Nanobody substitutions at the surface of BolA

The target is the cell division protein BolA from Gammaproteobacteria: METNQVETLLKDALSLDEIIVKANGSHYEVIAVGTCFDGLRRLKREQLIYGPLMDTIKDGTIHAVSIRAFTPDEWQKERKFILPQ

The starting nanobody, numbered sequentially like the target, is: QVQLQESGGGLVQAGGSLRLTCALSERTYSIVTAGWFRQPPGKEREFVASLFWLLNLTHYTDSVKGRFTISRDNAENTLYLQMNSLKTEDTAVYYCAAARSFTRYSLEYFDYWGQGTQVTVSS

The predicted pose of the binder on its target:
């Protein structure tokens, strides 16, 4: 599954300001930024991301997913430590 | 810190059964995947089974399908591996493992590991 297909699934389901998806084979890293995460703890934020991906997880297309979910305010603070320099 | 401790290993005749237990000593709400790996004598550690918490989704290596069952007890922070119809090739040190991310079988994505428990299947 290509990274832009993962991005489209998440964008269609969630109100995101930014999304970055990296892949190594069937293993995906997702960075998502949006106000939909405001007031939510880590596991609840991850549940929002897993929801749209549920069918691809169940059918075995995605073998691993690591998630980092930020509000826009959190992303302003963290982006320089996460994005390639 | 999540700590994992396996128990239930031992010596058993081929065709027999064992139930492995993995106790997680700390809060597990940051764990989304748990699994069992094994290391046969003289071989590398290999995947056996995994359980994704959110969907209760299981995955098994082909050689154990239909014989082994992974499960958990949410109330007791305990992971199980029920091993039936054991074969001599199942002889190995069995390791419990846990991950903070969804992973089906990839060893490098498991963050926490137990010390292992020996299972020996005699003919």
């Amino acid at each position: 599954m290509e990274t832009n297909q993962v991005e489209t699934l998440l964008k269609d389901a969630l109100s995101l300001d930014e999304i970055i998806v990296k892949a190594n084979g069937s293993h995906y890293e997702v960075i998502a930024v949006g106000t939909c995460f405001d007031g939510l703890r880590r596991l609840k934020r991850e549940q929002l991301i897993y929801g749209p991906l549920m069918d691809t997880i169940k059918d075995g297309t995605i073998h691993a997913v690591s998630i980092r979910a930020f509000t826009p305010d959190e992303w302003q603070k963290e982006r320089k430590f996460i994005l390639p320099q | 810190q999540v700590q994992l401790q396996e128990s239930g290993g031992g010596l058993v005749q081929a065709g027999g059964s064992l139930r492995l237990t993995c106790a997680l000593s700390e809060r597990t709400y940051s764990i989304v995947t748990a699994g069992w790996f094994r290391q046969p004598p003289g071989k590398e550690r290999e995947f056996v089974a995994s359980l994704f918490w959110l969907l209760n989704l299981t995955h098994y290596t082909d050689s154990v399908k239909g014989r082994f069952t992974i499960s958990r007890d949410n109330a007791e922070n305990t992971l199980y591996l029920q091993m039936n119809s054991l074969k001599t090739e199942d002889t190995a040190v069995y390791y419990c493992a846990a991950a903070r991310s969804f992973t089906r079988y990839s060893l490098e994505y498991f963050d926490y590991w137990g010390q292992g428990t020996q299972v020996t299947v005699s003919s």

All structures and effects on binding here are a model's predictions, not measurements.

Does L57I/Y109L disrupt the binder's association with the target? No, predicted association is about the same. In CDR2, binder residue 57 trades contact with the target's Ile57 for its Lys58. In CDR3, Tyr109 rests on target His27 and Ala64, which the smaller leucine only grazes, so that packing appears dispensable. The starting design remains our baseline, the best design so far.

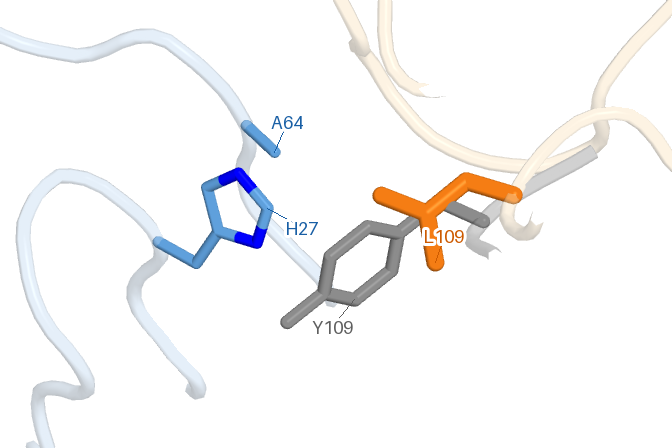
Y109L beside target His27 and Ala64, with the old side chain gray, the new one orange and target residues blue. Dashes in these pictures mark polar contacts in a single prediction; the description keeps to bonds found in a majority of the models.

Is binding preserved in the A34L/F102Y mutant? It is predicted to improve, and this becomes the baseline. Binder residue 34, in CDR1, has no lasting target contact either way. Phe102, in CDR3, lies against target Tyr50, Ile57, Ile62, His63 and Ala64, with backbone hydrogen bonds to Tyr50 and Val65. Tyrosine keeps all this and adds a hydrogen bond to the Ile62 backbone, a plausible source of the gain, though A34L may contribute.

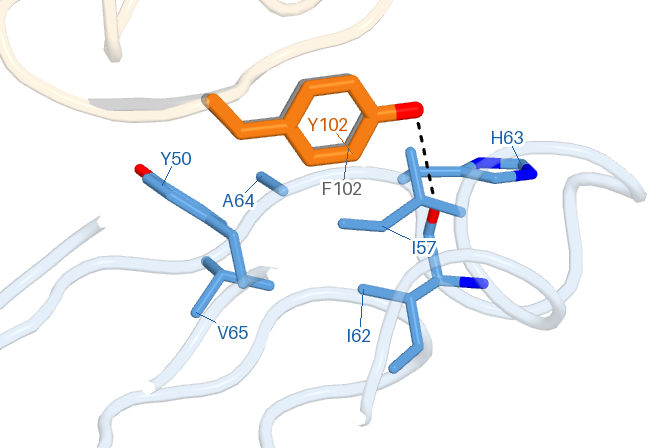
F102Y among target Tyr50, Ile57, Ile62, His63, Ala64 and Val65.

Does R100S/Y109L sacrifice binding strength? No, predicted strength holds, and the baseline stays. Arg100, in CDR3, leans on the target's Arg42 despite their like charges. Serine gives up both the repulsion and most of the contact, which may cancel out. Leu109 again has little hold on the target.

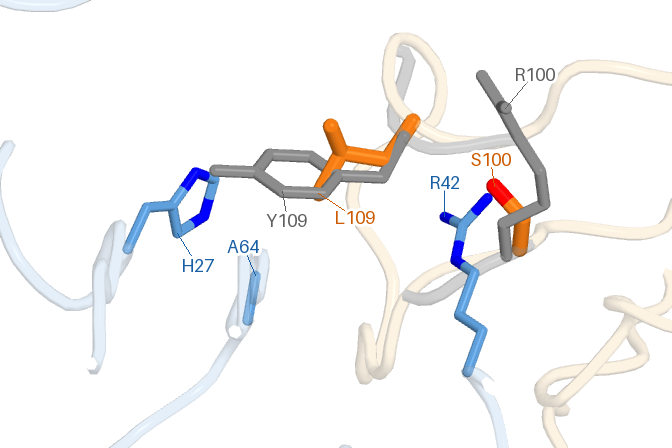
R100S and Y109L with target His27, Arg42 and Ala64.

Is the nanobody a worse binder after R100E/E108L? Yes, it is predicted to bind worse, so we drop the pair. Glu100 forms a salt bridge with target Arg42, but residue 108 loses its faint touch on target His27, and the binder's Ser101 and Ser106 let go of target Ser66 and His27. Either substitution may unsettle CDR3; a new salt bridge does not guarantee a gain.

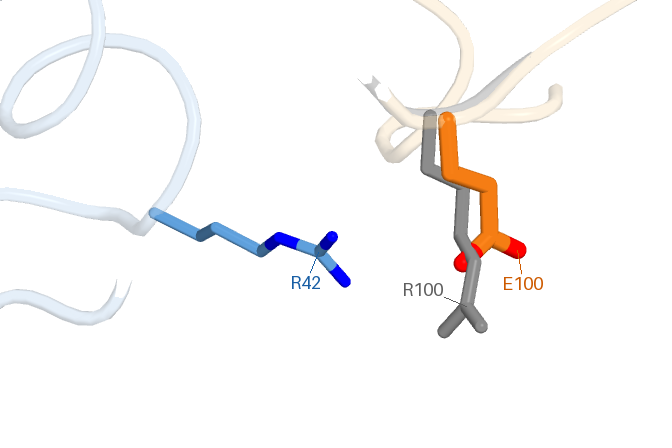
R100E beside target Arg42.

Does L54T undermine what the baseline does well? Yes, predicted binding is far worse, and the baseline stands. Leu54, in CDR2, sits against Leu43, Gln47 and Tyr50 on a target helix. With threonine, the model cannot place the binder reliably. A shorter, more polar side chain presumably fails to cover this patch.

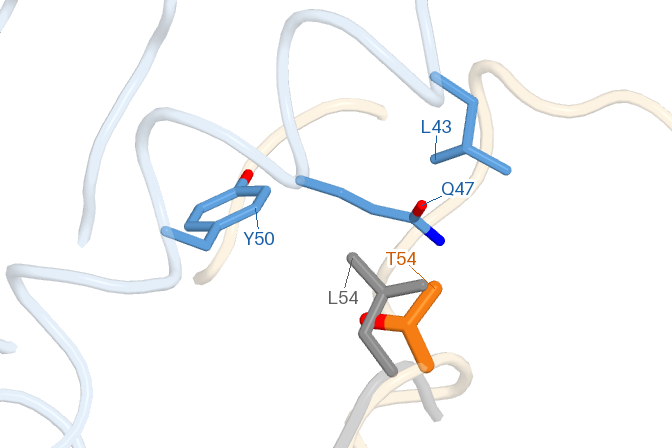
L54T overlaid on the baseline's pose, with target Leu43, Gln47 and Tyr50.

Can we say that Y102R outperforms the baseline? No, it is predicted to fall far short and is discarded. The binding geometry becomes uncertain. Arginine replaces the ring lying among target Tyr50, Ile57, Ile62 and Ala64 with a flexible, charged chain, probably a poor match for these largely nonpolar surroundings.

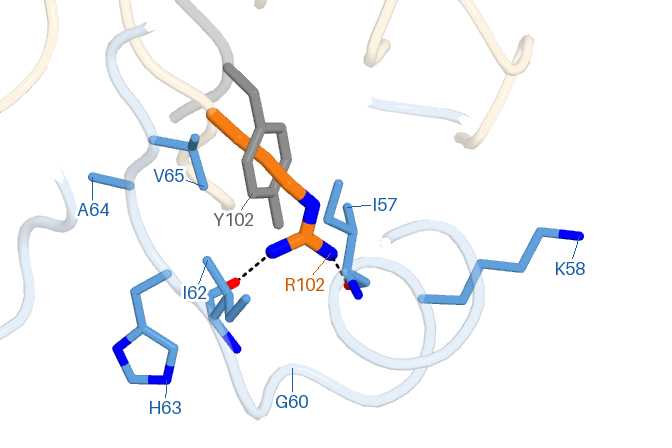
Y102R with target Ile57, Lys58, Gly60, Ile62, His63, Ala64 and Val65.

Does Y102F/Y109F disrupt association? Yes, the model predicts weaker association, and both tyrosines stay. The phenylalanines keep the same packing, but residue 102 loses its hydrogen bond to the target's Ile62 backbone. That again suggests a useful hydroxyl at 102, although two hydroxyls are removed together.

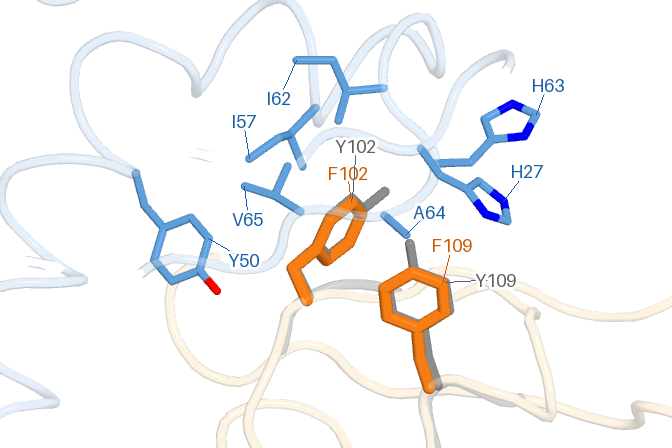
Y102F and Y109F with target His27, Tyr50, Ile57, Ile62, His63, Ala64 and Val65.

Is binding preserved with T103V/Y109L? Preserved and improved, in the prediction, so both enter the baseline. In CDR3, Val103 only brushes target His63 and Ala64, as threonine does, while Leu109 keeps target His27 and loses Ala64. These contacts do not explain the gain. The earlier neutral mutants containing Y109L hint at valine, but neither substitution is tested alone.

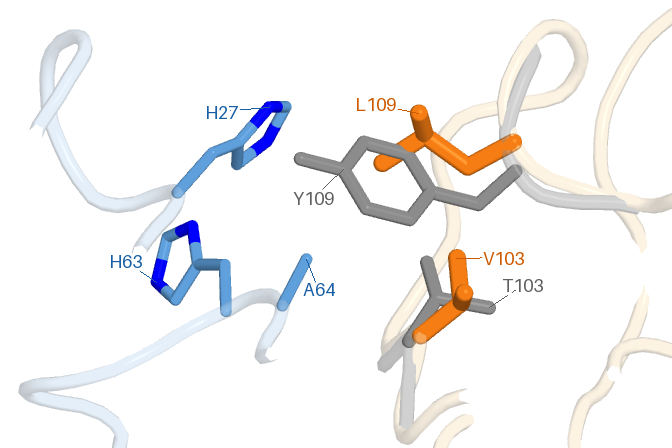
T103V and Y109L near target His27, His63 and Ala64.

Does S106D sacrifice binding strength? No, computed strength is about level, and we keep the baseline. Ser106, in CDR3, hydrogen-bonds to target His27, whereas aspartate finds no steady partner. The binder's Tyr102 meanwhile gains packing on target Val65. The serine's bond seems not to be essential.

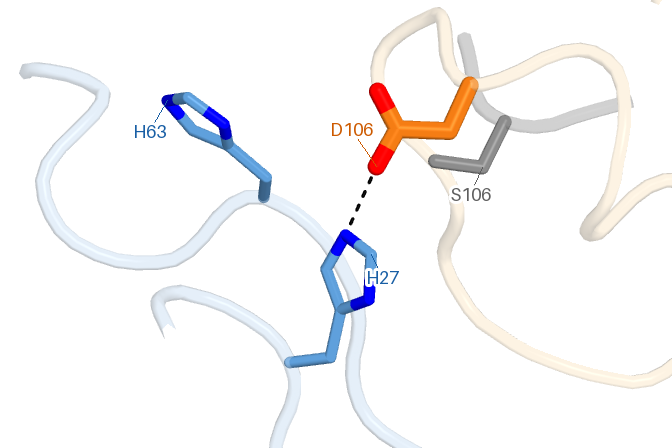
S106D near target His27 and His63.

Is L57W/L109K a worse binder than the baseline? Yes, far worse by prediction, and it is set aside. Binder Leu57 contacts target Ile57 and Lys58, and Leu109 contacts target His27; the mutant has no dependable docked position. Tryptophan may be too bulky, or lysine's charge unwelcome, and we cannot separate the two.

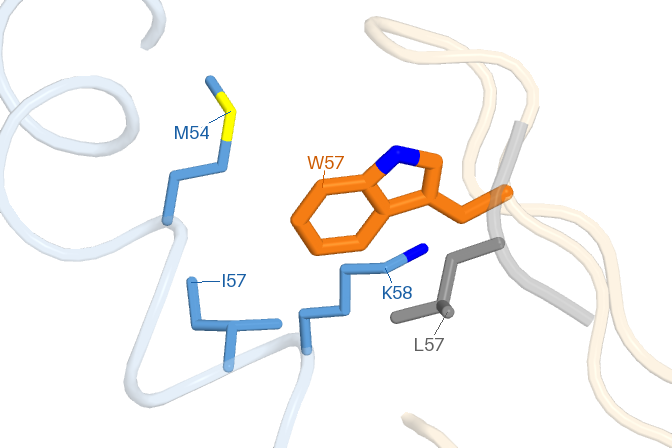
L57W near target Met54, Ile57 and Lys58.

Does L57I undermine the baseline? No, it is predicted to build on it, and we carry it forward. Isoleucine meets the same target residues, Ile57 and Lys58, while binder Leu55 gains contact with target Tyr50 and binder Tyr102 with target Val65. Its branching may seat the loops more snugly. Our first mutant includes this substitution without a gain, so context seems to matter.

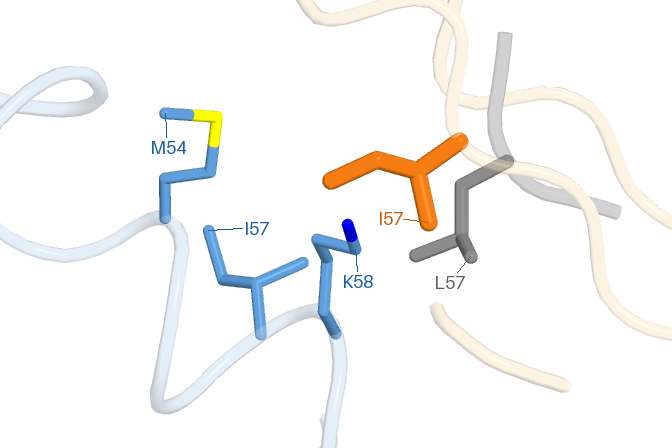
L57I near target Met54, Ile57 and Lys58.

Does S30G/E108G outperform the baseline? No, predicted performance is on par, and neither is adopted. Ser30, in CDR1, only skims target Arg42, as Glu108 skims target His27. The glycines lose these marginal contacts, and some CDR2 packing goes too, at little apparent cost.

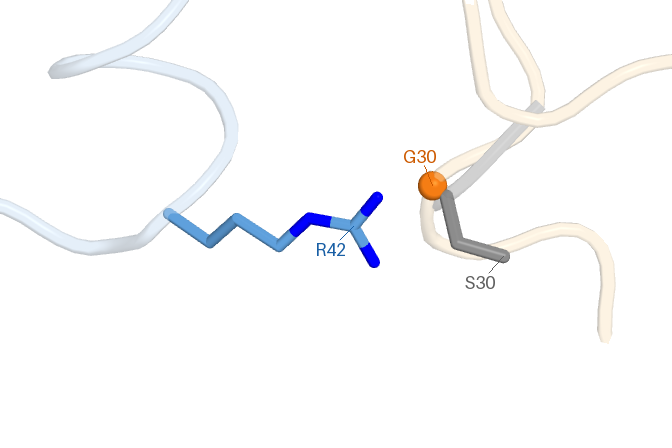
S30G near target Arg42.

Does F52N/R104S disrupt association? Yes, severely in the prediction, so the baseline holds. Phe52, in CDR2, covers target Tyr50 and Ile57. Arg104, in CDR3, lies along target His63 and hydrogen-bonds to the backbones of that residue and target Ile57. With two small polar replacements, no convincing complex emerges, and either loss could be responsible.

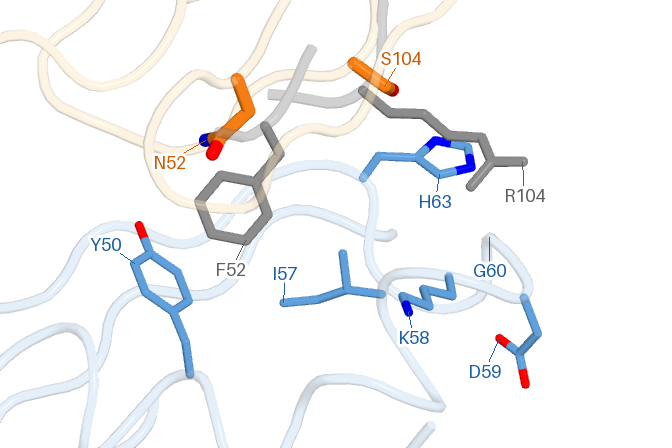
F52N and R104S with target Tyr50, Ile57, Lys58, Asp59, Gly60 and His63.

Is binding preserved in F52Y/L54D/S101R/Y102F? No, predicted binding drops sharply, and none is kept. The binder's placement is too uncertain to read contacts. Aspartate puts a charge where Leu54 meets the target helix, a likely problem given L54T. But the bulky arginine replacing Ser101 beside target Ser66, or either aromatic swap, could also hurt.

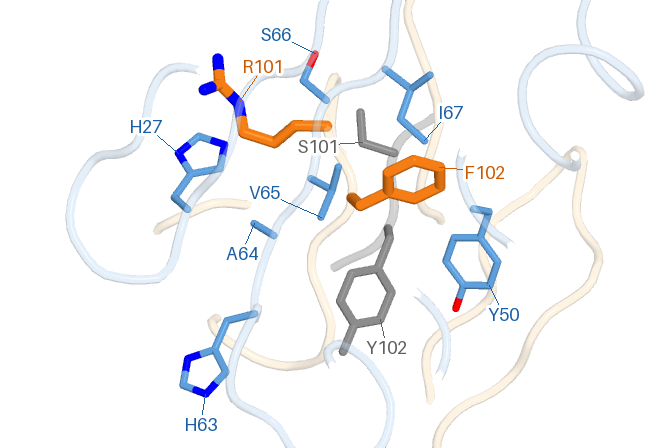
S101R and Y102F with target His27, Tyr50, His63, Ala64, Val65, Ser66 and Ile67.

Does T28A/S30G/I31L/L55W sacrifice binding strength? No, predicted strength improves, giving a new baseline. The three CDR1 positions make little or no target contact. In CDR2, Leu55 touches target Tyr50 and Met54, and tryptophan extends this to Gln47 and Gly51. Glycine's lack of a side chain plausibly leaves room for the broad ring. Binder residues 57 and 102 shed some packing, and although tryptophan is the likeliest contributor, it is not isolated.

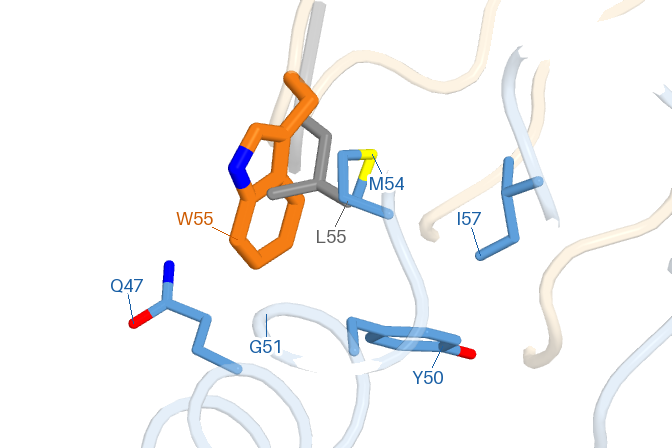
L55W against target Gln47, Tyr50, Gly51, Met54 and Ile57.

Is the nanobody a worse binder after F52N? Yes, it is predicted to bind far worse, and Phe52 stays. Asparagine alone is enough to leave the pose unresolved, presumably because a small amide cannot replace a ring on target Tyr50 and Ile57. This could account for the F52N/R104S result, leaving the importance of Arg104 open.

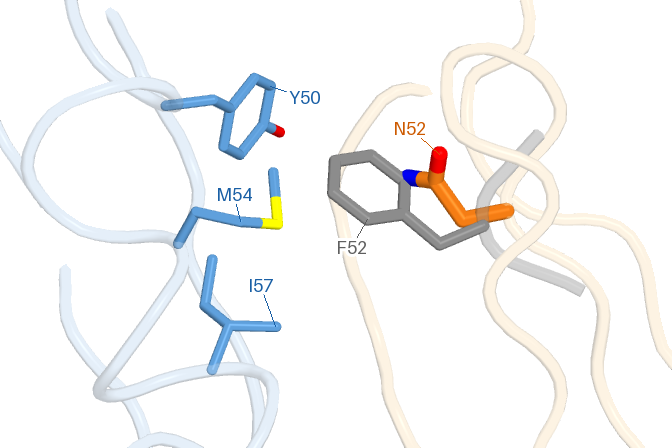
F52N near target Tyr50, Met54 and Ile57.

Does Y105D undermine the baseline? No, it improves predicted binding and is retained. Tyr105, in CDR3, stacks against and hydrogen-bonds to target His63, while aspartate makes no persistent contact. The lost contacts do not explain the gain; perhaps the loop settles better without the ring.

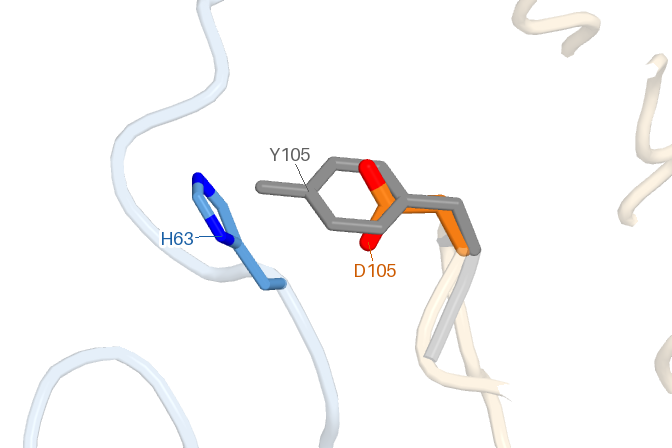
Y105D near target His63.

This last mutant is the best overall, with a confidently modelled interface and far better predicted binding than the start: QVQLQESGGGLVQAGGSLRLTCALSERAYGLVTLGWFRQPPGKEREFVASLFWLWNITHYTDSVKGRFTISRDNAENTLYLQMNSLKTEDTAVYYCAAARSYVRDSLELFDYWGQGTQVTVSS

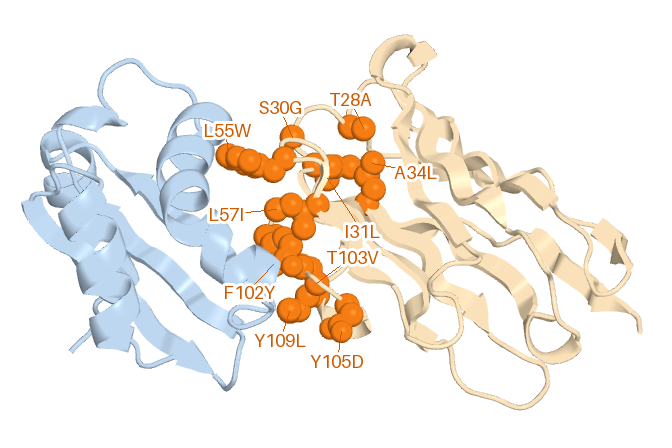
The final complex, with the target pale blue, the binder pale orange and side chains that differ from the start as orange spheres.

So what does BolA want? The predictions favor nonpolar coverage of its helical surface from Leu43 to Lys58: on the binder, an aromatic ring at 52, leucine at 54, probably tryptophan at 55, and isoleucine at 57. They favor an aromatic residue at binder position 102, lying against target Tyr50 and Ile57 while its backbone pairs with target Val65. Tyrosine seems preferable there, although its bond to target Ile62 is not evident in the final model. Binder Arg104 holds target His63, but the need for its side chain is untested in isolation.

Binder positions 100, 106 and 109 appear more forgiving, and 105 does better with aspartate than tyrosine. The predictions argue against small polar residues at 52 or 54 and arginine at 102, and they caution against judging a substitution by an added salt bridge or a lost hydrogen bond alone.